The target is the delta subunit of DNA polymerase III from Streptococcus, or possibly one domain of it; in bacteria this subunit helps load the sliding clamp that holds the polymerase on DNA. The structures and binding outcomes described here are all computed, and none has been measured.

Target sequence: MVNQASFWTLVDESERLLTWLLAKKKESYLQVAKLASLVDDKEKQDQVLRILEVLCGQDLLQARIRQILQDLLEARKMWQANVSFQNAMEYLVLKEI

The site is mostly helical. Phe7, Trp8, Val11, Ile51, Val54 and Leu55 offer a greasy surface, and Leu18, Leu22 and Ile65 add to it. Charge is mixed in: Asp12, Glu13 and Glu15 are acidic, while Arg16 and Lys25 are basic. Ser6, Lys25, Asp59 and Gln62 lie in loops.

The binder is an antibody Fv, a VH domain paired with a VL domain, and its residues are numbered sequentially along each chain. In the starting model, VH makes most of the contacts. Each trial mutates the parent sequence, meaning the best design so far by prediction.

Starting design: VH: EVQLVESGGGLVQPGGSLRLSCAASGYIAFSFRTHWVRQAPGKGLEWIGGIHSGFGEVIFSPKFKGRFTISADTSKNTAYLQMNSLRAEDTAVYYCARYDPDTYKLYWGQGTLVTVSS VL: DIQMTQSPSSLSASVGDRVTITCRASSSDSRYRLHWYQQKPGKAPKLLIYSANNLQSGVPSRFSGSRSGTDFTLTISSLQPEDFATYYCQQYRRNLLWSTFGQGTKVEIK

Folding the sequences together gives this model.
């Protein structure tokens, strides 16, 4: 069973990353490092990617959020092709800020 | 600035039901958490429960489990509080509050009055 | 189950007094956020202090917050006529969907 406190920690930090990406903050790189430090295996990394995708999917009225989701899906493809989670997520930040 | 507007309050008899709505008039990016809080006349603030609308997860204060349900419609940017089997002690002003993950703050509505009386 | 104990429940003070209000949390978990609100009759609560010691924009600097362990303090350094109101603490755990309020402190004119 998934630990609810652990899941909601990832949700909270993911929401913050998305708000900072939308605001084009360079601090988004620090938030990626934070998320990467919380997920040390592929199952947890996939969980963060799913959280980010779900959160973007609930808020698609803005073109910027649709663009973030597209870049996130690209980062997932990179990660599936064995780019490290942190490097794939930094690519997302680079594309968005 | 974001404004929250509660609606659906009014006079209802004991045993009745009401559905309150909490509509946001502005956009808060990635703000999925809505809380319901009530305040009985002359009493303090009482947290009822909250919802994360992105995942549909609802948590209630232990006092309120059973008679109340919380839901959301993200396409309408609206959260709901369904209240059933209402009692006189449920008479209160009902507020909604919306969490902003950037600032950690809650934005509050103006409140809607529910009166449960014969 | 999070409990907040707010004290005092009421106090009387004169304009210019230093006023101190305390909330004690049942847990010292650092993931909790504590907020202070001011409420006047017929109005929604107004945020004063967020995350224990951060002054909300537009709030006068006579308001301050502090923390020592599980004890949180709201201070009004020099009470003004518009500060007669009821004050609430709120504890919010941002990594859970949980919140709770203190019982409130009514600040009345002496």
């Amino acid at each position: 069973m998934v630990n609810q406190a652990s899941f909601w920690t990832l949700v909270d930090e993911s929401e913050r990353l998305l708000t900072w990406l939308l605001a084009k903050k360079k601090e988004s790189y620090l938030q990626v490092a934070k998320l990467a430090s919380l997920v040390d295996d592929k199952e947890k990394q996939d969980q963060v990617l799913r959280i980010l995708e779900v959160l973007c999917g609930q808020d698609l009225l803005q073109a910027r959020i649709r663009q973030i989701l597209q870049d996130l899906l690209e980062a997932r493809k990179m990660w599936q092709a064995n780019v490290s989670f942190q490097n794939a997520m930094e690519y997302l930040v680079l594309k968005e800020i | 600035e974001v404004q929250l507007v509660e609606s659906g309050g009014g006079l209802v008899q004991p045993g009745g039901s009401l559905r309150l709505s909490c509509a946001a008039s502005g956009y808060i990016a990635f703000s999925f958490r809505t809380h319901w809080v009530r305040q009985a006349p002359g009493k303090g603030l009482e947290w009822i429960g909250g919802i994360h609308s992105g995942f549909g997860e609802v948590i209630f204060s232990p006092k309120f489990k059973g008679r109340f349900t919380i839901s959301a419609d993200t396409s309408k940017n609206t959260a709901y509080l369904q209240m059933n089997s209402l009692r006189a002690e449920d008479t209160a002003v009902y507020y909604c509050a919306r969490y902003d993950p950037d600032t950690y703050k809650l934005y509050w509505g103006q409140g809607t009055l529910v009166t449960v009386s014969s | 189950d999070i409990q907040m104990t707010q004290s005092p429940s009421s106090l009387s003070a004169s304009v210019g007094d230093r006023v101190t209000i305390t909330c004690r949390a049942s847990s010292s978990d650092s993931r909790y956020r504590l907020h202070w609100y001011q409420q006047k009759p017929g109005k929604a609560p107004k945020l004063l202090i967020y995350s224990a010691n951060n002054l909300q924009s537009g709030v006068p600097s006579r308001f301050s917050g502090s923390r020592s362990g599980t004890d949180f303090t709201l201070t009004i350094s020099s009470l003004q006529p518009e500060d007669f109101a009821t004050y609430y603490c709120q504890q919010y755990r941002r990594n859970l969907l949980w919140s709770t309020f203190g019982q409130g402190t009514k600040v009345e004119i002496k």

### Trial 1: VH Phe55→His + Pro101→Arg + Asp102→Val

Three VH mutations arrive together. In CDR-H2, Phe55 packs against the target's Phe7, Trp8, Val11, Ile51, Val54 and Leu55. In CDR-H3, Pro101 packs on Glu15, and Asp102 hydrogen-bonds to Trp20 and forms a salt bridge with Lys25. The triple-mutant form of the binder is predicted to grip the target far less tightly, so the parent sequence stays. The model finds no dependable placement for the new side chains. The trio swaps a greasy ring for a more polar one and removes a negative charge facing Lys25. Either change could plausibly hurt, but the trial cannot separate them.

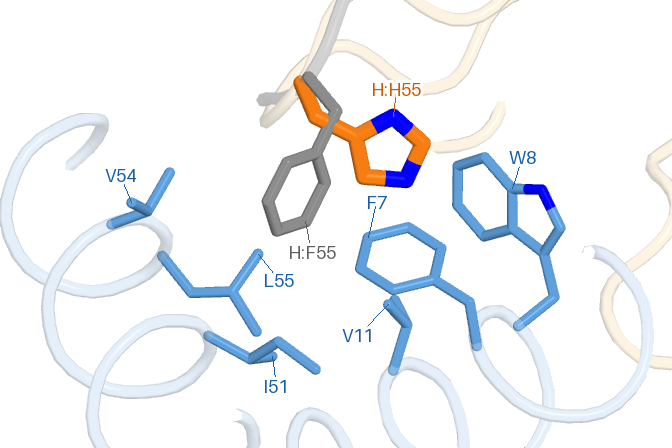
VH Phe55→His, old side chain gray, new one orange and target residues blue (Phe7, Trp8, Val11, Ile51, Val54, Leu55), with the variant laid onto the earlier pose. Each close-up shows one of several predicted models, with close polar atoms joined by dashes; the text goes by what most predictions agree on, which may be fewer bonds.

### Trial 2: VH Phe32→Tyr

Phe32 sits in CDR-H1 and packs on the target's Leu55 and Gln58. Tyrosine keeps the ring and adds one hydroxyl. Quick pass on Phe32→Tyr: in the model, it seems to hurt binding badly, and the parent sequence is kept. No trustworthy pose emerges for Tyr32, so there are no new contacts to read, and the old ones do not explain so large a loss from so small a change.

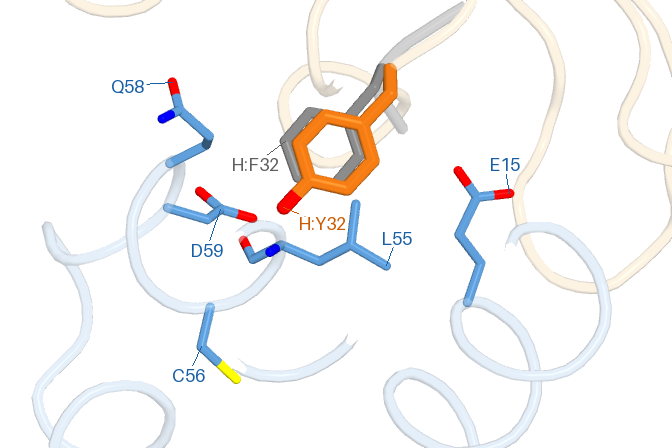
VH Phe32→Tyr, laid onto the earlier pose, with target residues Glu15, Leu55, Cys56, Gln58 and Asp59.

### Trial 3: VH Arg33→Leu

Arg33, also in CDR-H1, forms salt bridges with the target's Asp12 and Glu15. Leucine is greasy and uncharged. Next to the parent sequence, the Arg33→Leu variant is predicted to bind the target far worse, and it is set aside. The model cannot place Leu33 with confidence. The likely reason is charge: leucine has nothing to offer two acidic residues.

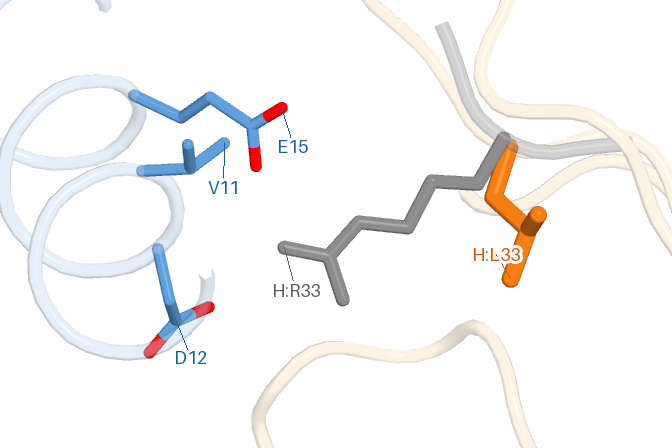
VH Arg33→Leu, laid onto the earlier pose, with target residues Val11, Asp12 and Glu15.

### Trial 4: VH Pro101→Leu

Pro101 in CDR-H3 packs on the target's Glu15. Here it alone changes, to a larger greasy residue. Pro101→Leu — predicted call: worse. The parent sequence carries on unchanged. Leu101 has no reliable modelled position, and the lost contact with Glu15 is too little to explain the result.

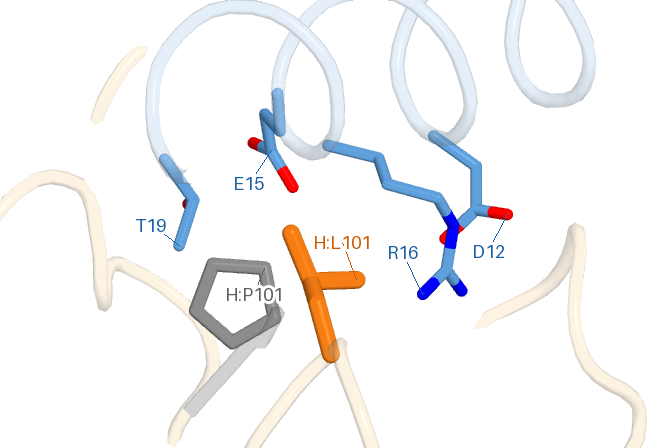
VH Pro101→Leu with target residues Asp12, Glu15, Arg16 and Thr19.

### Trial 5: VH Phe30→Tyr + Arg33→Asn + Glu57→Thr

Phe30 in CDR-H1 packs on the target's Leu18, Thr19, Leu22 and Ile65. Arg33 holds its salt bridges to Asp12 and Glu15, and Glu57 in CDR-H2 packs on Trp8. All three change at once. The triple-mutant form of the binder is predicted to grip the target far less tightly, and the parent sequence remains. None of the three new residues settles into a credible pose. Losing the positive charge at position 33 probably contributes, though the shares of the three mutations stay unknown.

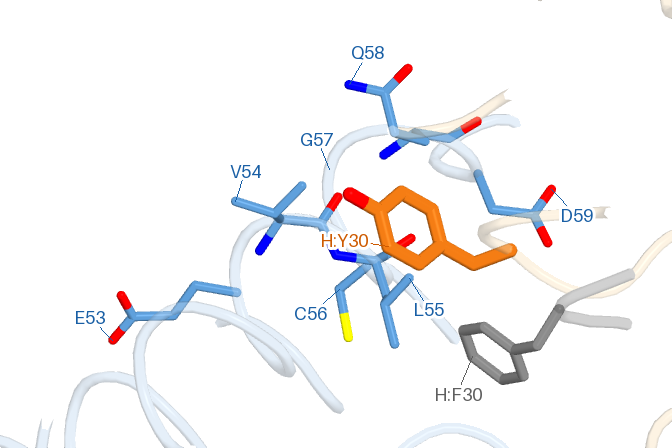
VH Phe30→Tyr, laid onto the earlier pose, with target residues Glu53, Val54, Leu55, Cys56, Gly57, Gln58 and Asp59.

### Trial 6: VL Arg31→Asp

Attention moves to VL. Arg31 in CDR-L1 has no lasting contact with the target, and the mutation replaces it with a shorter residue of opposite charge. Quick pass on Arg31→Asp: in the model, it seems to help binding by a large margin, and the mutation becomes part of the parent sequence. Asp31 now hydrogen-bonds to the target's Thr9, while VL Asn95 gives up its own hydrogen bond and packing there. A plausible reading is that the smaller polar side chain suits Thr9 where the long arginine found no partner, although a traded contact seems modest for so large a gain.

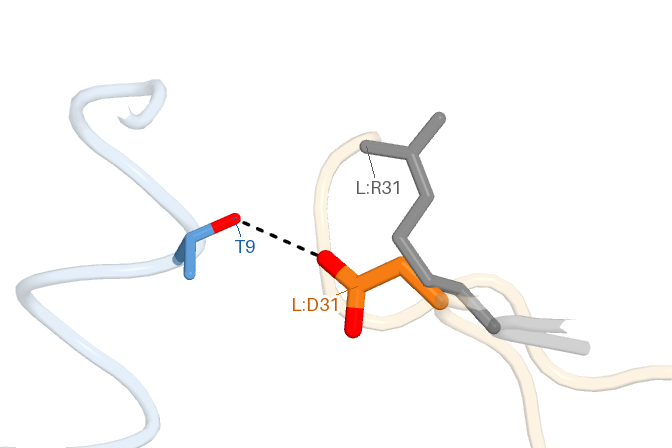
VL Arg31→Asp with target residue Thr9.

### Trial 7: VH Phe30→Leu

In the current parent, Phe30 packs on the target's Leu18, Thr19, Leu22, Leu55 and Ile65. Leucine is still greasy but smaller, and it has no ring. Next to the parent sequence, the Phe30→Leu variant is predicted to bind the target worse, so it is not carried forward. Leu30 keeps only Leu18 and Leu22. Nearby, VH Tyr27 loses its hydrogen bond to Asp59 and its packing on Gln62. The smaller side chain probably covers too little of this greasy patch.

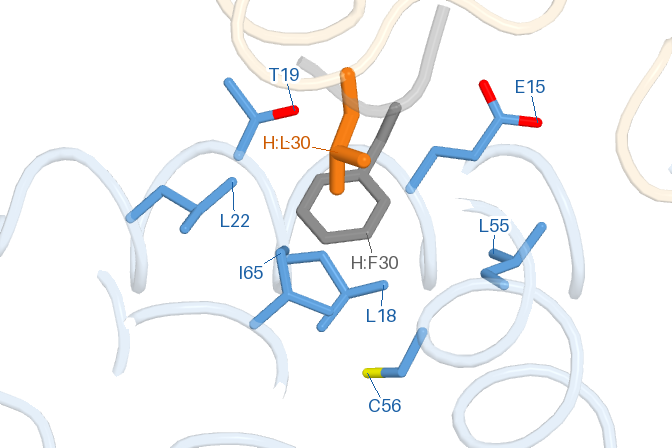
VH Phe30→Leu with target residues Glu15, Leu18, Thr19, Leu22, Leu55, Cys56 and Ile65.

### Trial 8: VH Phe55→Tyr

Phe55 in CDR-H2 still packs against the target's Phe7, Trp8, Val11, Ile51, Val54 and Leu55. This time it changes alone, gaining just a hydroxyl. Phe55→Tyr — predicted call: far worse. The parent sequence stands. Tyr55 cannot be placed with any assurance. Its added polar group is probably unwelcome among so many greasy neighbors.

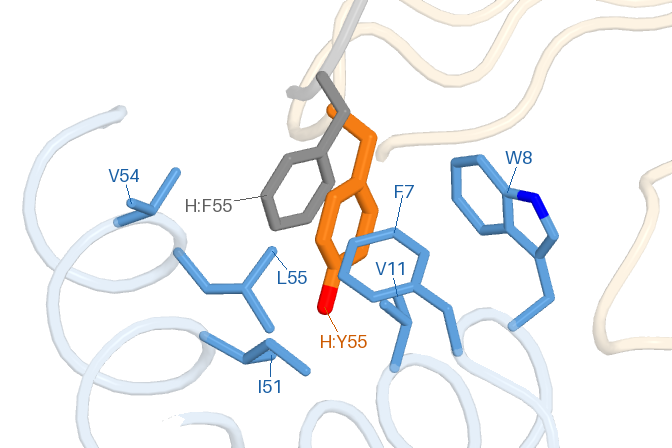
VH Phe55→Tyr, laid onto the earlier pose, with target residues Phe7, Trp8, Val11, Ile51, Val54 and Leu55.

### Trial 9: VL Arg94→Phe

Arg94 in CDR-L3 packs on the target's Asp12 and forms salt bridges with Asp12 and Glu13, but it also lies close to two like charges, Arg16 and Lys34. The Arg94→Phe form of the binder is predicted to grip the target more tightly, and it becomes the new parent. Phe94 still packs on Asp12, and the backbone of VL Asn95 gains a hydrogen bond to Ser6. Both salt bridges are gone, so relief from the repulsion by Arg16 and Lys34 may outweigh them.

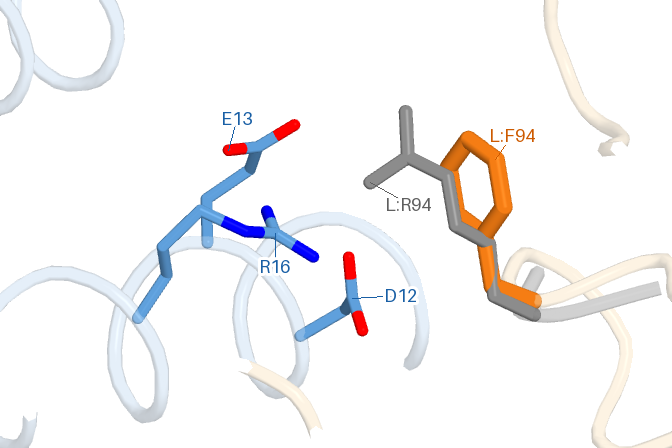
VL Arg94→Phe with target residues Asp12, Glu13 and Arg16.

### Trial 10: VH Arg33→Gln

In this parent, the Arg33 side chain hydrogen-bonds to the backbone of the target's Trp8. Glutamine is polar and can also hydrogen-bond, but it is uncharged. Quick pass on Arg33→Gln: in the model, it seems to hurt binding badly, and the parent sequence is retained. Gln33 gets no convincing pose. Since polarity is preserved, the missing positive charge, close to acidic Asp12 and Glu15, is the likelier cause.

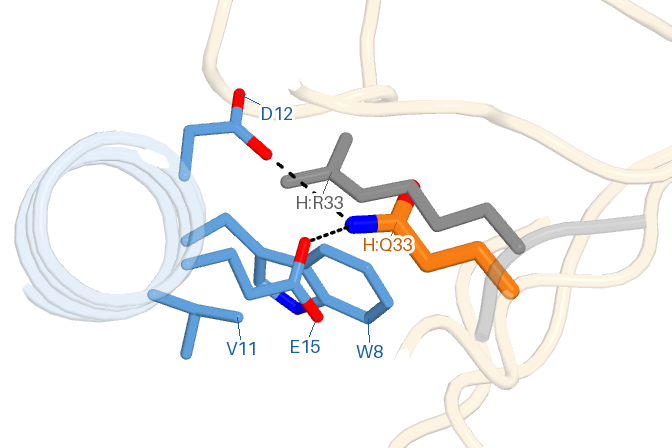
VH Arg33→Gln with target residues Trp8, Val11, Asp12 and Glu15.

### Trial 11: VH Thr103→Phe

Thr103 in CDR-H3 makes no steady contact with the target, and the mutation puts a large aromatic ring in its place. Next to the parent sequence, the Thr103→Phe variant is predicted to bind the target worse, and it is dropped. Phe103 finds no steady contact either. Elsewhere, VH Phe30 swaps Thr19 for Leu22, Phe55 adds packing on Leu55, and Tyr99 gains a hydrogen bond to Arg16. These shifts do not explain the loss.

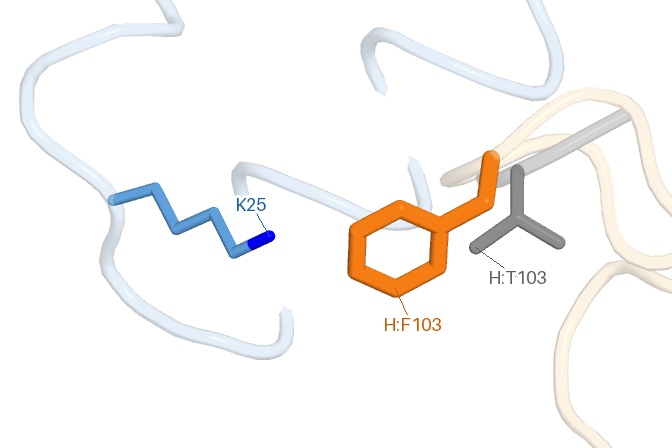
VH Thr103→Phe with target residue Lys25.

### Trial 12: VL Gln56→Leu

Gln56 in CDR-L2 has no steady contact with the target; leucine trades its polar group for a greasy one. Gln56→Leu — predicted call: no real difference. The parent sequence is unchanged. Leu56 touches nothing steadily, which fits the flat result. VH Tyr99 picks up a hydrogen bond to Arg16, with no visible benefit.

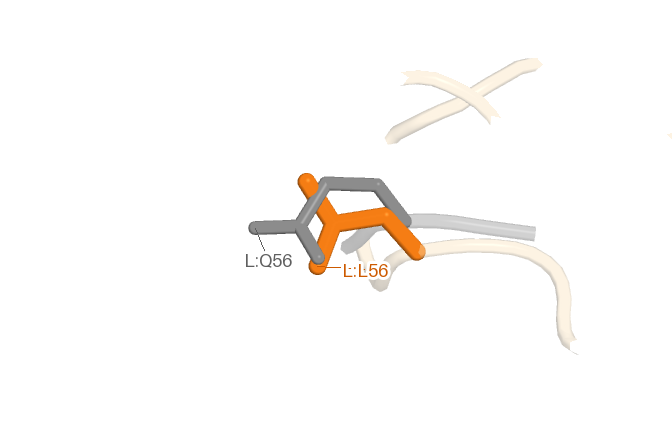
VL Gln56→Leu, with no target residue close enough to be drawn.

### Trial 13: VH Phe32→Tyr + Gly54→Val + Asp102→Glu

Phe32 packs on the target's Leu55 and Gln58. Gly54 in CDR-H2 only grazes the target's Val54 and Gln58. Asp102 packs on Thr19, hydrogen-bonds to Trp20 and pairs with Lys25. The triple-mutant form of the binder is predicted to grip the target more tightly, and all three mutations enter the parent sequence. Tyr32 keeps both contacts, VH Val54 packs on Gln58, and Glu102 holds the Lys25 salt bridge while packing on Thr19 and Trp20. Extra side-chain bulk at 54 and 102 may help, but no single mutation can be credited. Tyr32 in particular fares very differently here than it did alone in the starting design.

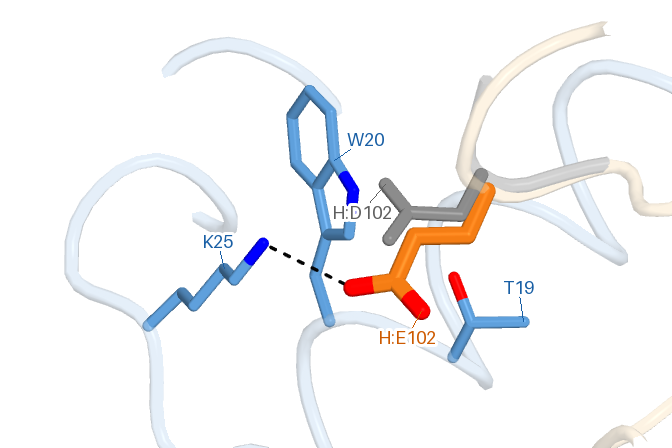
VH Asp102→Glu with target residues Thr19, Trp20 and Lys25.

### Trial 14: VL Phe94→Arg

This mutation restores the starting residue at VL position 94, where Phe94 packs on the target's Asp12. Quick pass on Phe94→Arg: in the model, it seems to hurt binding, and phenylalanine stays in the parent. Arg94 regains its salt bridges with Asp12 and Glu13, but again sits near Arg16 and Lys34, and the Asn95 backbone loses its hydrogen bond to Ser6. This agrees with the earlier swap: like-charge repulsion probably costs more than the salt bridges return.

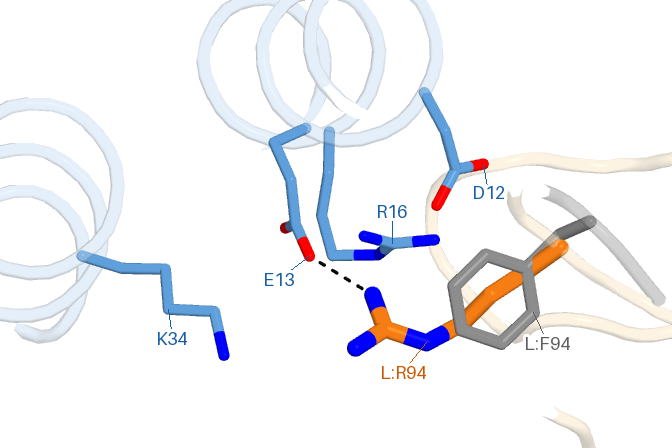
VL Phe94→Arg with target residues Asp12, Glu13, Arg16 and Lys34.

### Trial 15: VH Glu57→Ile

Glu57 in CDR-H2 packs on the target's Trp8. Isoleucine is greasy and has no charge. Next to the parent sequence, the Glu57→Ile variant is predicted to bind the target far worse, and it goes no further. Ile57 still packs on Trp8, and VH Arg33 even gains a salt bridge with Asp12, while Phe30 loses Leu22. Packing on Trp8 is therefore not the whole story; the lost negative charge may matter, though no contact shows how.

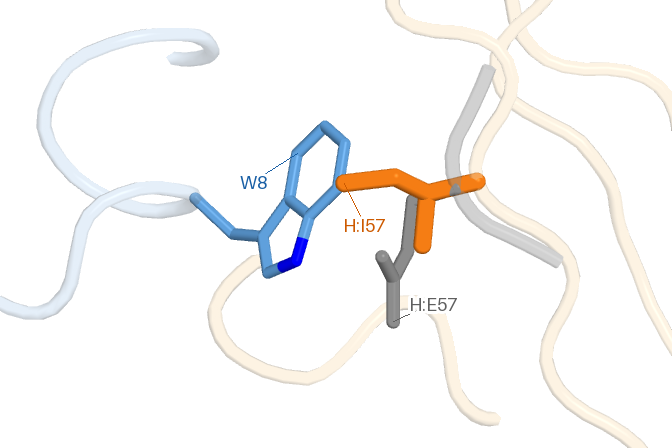
VH Glu57→Ile with target residue Trp8.

### Trial 16: VH Thr103→Phe

The Thr103 mutation returns, now in the newer parent, where Thr103 again lacks a steady contact. Thr103→Phe — predicted call: no real difference. The parent sequence keeps its threonine. Phe103 merely grazes the target's Lys25, so little change is unsurprising. Why the same swap looked worse in the earlier parent is not clear from the contacts.

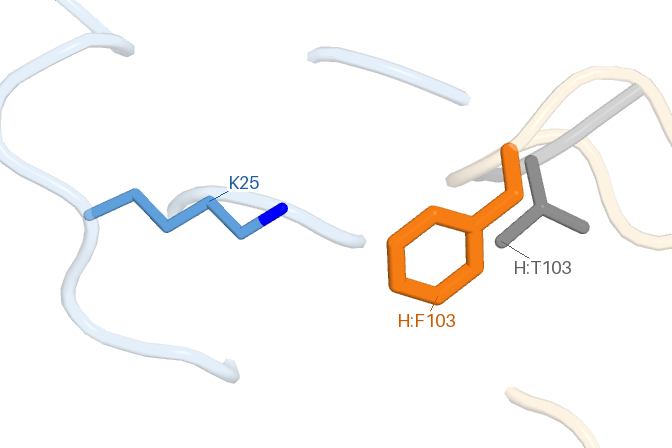
VH Thr103→Phe in the newer parent, with target residue Lys25.

### Trial 17: VH Val58→Thr

Val58 in CDR-H2 has no steady contact with the target, and threonine is similar in size but more polar. The Val58→Thr form of the binder is predicted to grip the target about as tightly, and the parent sequence stays as it is. Thr58 also makes no steady contact, which probably explains the indifference.

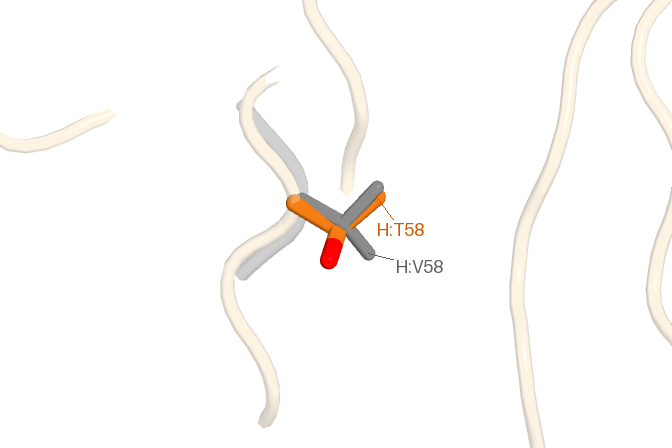
VH Val58→Thr, with no target residue close enough to be drawn.

### Trial 18: VH Ala29→Val + Phe55→Pro + Tyr104→Glu

Ala29 in CDR-H1 lightly brushes the target's Thr19 and Leu22. Phe55 fills its usual greasy site, and Tyr104 in CDR-H3 packs on and hydrogen-bonds to Arg16. Quick pass on the three together: in the model, they seem to hurt binding badly, and the parent sequence is kept. No new side chain has a dependable pose. Proline is smaller than phenylalanine and lacks its aromatic ring, so position 55 is a likely contributor, but the effects remain tangled.

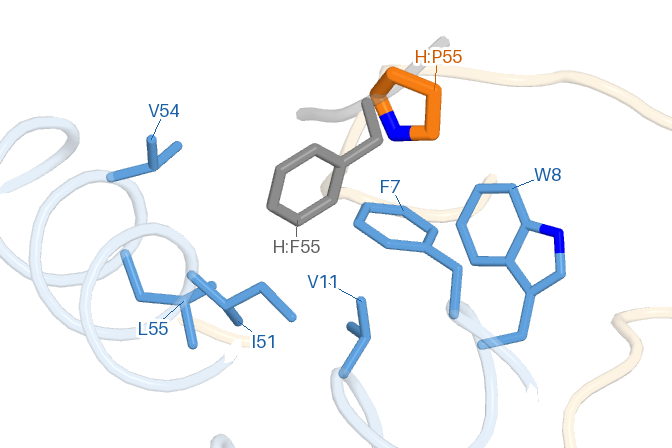
VH Phe55→Pro with target residues Phe7, Trp8, Val11, Ile51, Val54 and Leu55.

### The final design

The best design by prediction is the parent from trial 13. It carries VH Phe32→Tyr, Gly54→Val and Asp102→Glu, with VL Arg31→Asp and Arg94→Phe, and is predicted to bind far better than the start.

Final design: VH: EVQLVESGGGLVQPGGSLRLSCAASGYIAFSYRTHWVRQAPGKGLEWIGGIHSVFGEVIFSPKFKGRFTISADTSKNTAYLQMNSLRAEDTAVYYCARYDPETYKLYWGQGTLVTVSS VL: DIQMTQSPSSLSASVGDRVTITCRASSSDSDYRLHWYQQKPGKAPKLLIYSANNLQSGVPSRFSGSRSGTDFTLTISSLQPEDFATYYCQQYRFNLLWSTFGQGTKVEIK

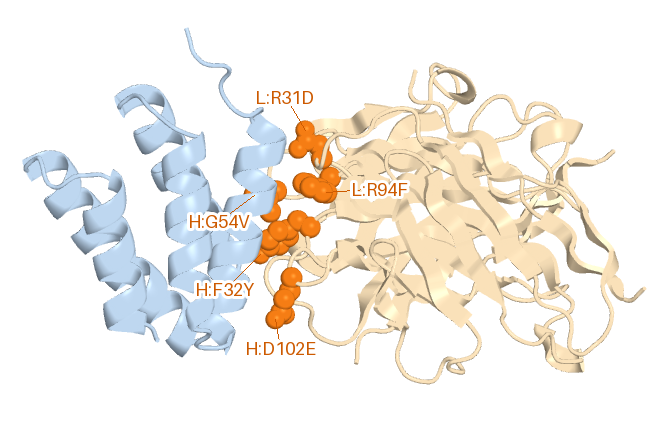
The whole final complex, target pale blue and binder pale orange, with the side chains that differ from the start as orange spheres.

### What this target wants from a binder

The predictions favor a VH-led interface built on two greasy anchors. VH position 55 wants phenylalanine against Phe7, Trp8, Val11, Ile51, Val54 and Leu55; even tyrosine is predicted to cost a great deal. VH position 30 wants a full aromatic ring over Leu18, Leu22 and Ile65, since leucine falls short; tyrosine there was tried only alongside other mutations.

Charge needs equal care. VH position 33 favors arginine near Asp12 and Glu15, and neither leucine nor glutamine replaces it. VH position 57 favors glutamate, for reasons the contacts leave open. An acidic residue at VH 102 suits Lys25, though glutamate's edge over aspartate was never tested alone. On VL, aspartate at 31 can reach Thr9, and phenylalanine at 94 is preferred to arginine, which sits too near Arg16 and Lys34.

VH position 101 favors proline over leucine. Tyrosine at VH 32 and valine at VH 54 are supported only as part of a group. VL 56 and VH 58 tolerate the changes tried, while VH 103 offers no gain from a large ring. The things to avoid, then, are polar groups in the Phe55 site, loss of charge at VH 33 or 57, and a positive charge at VL 94.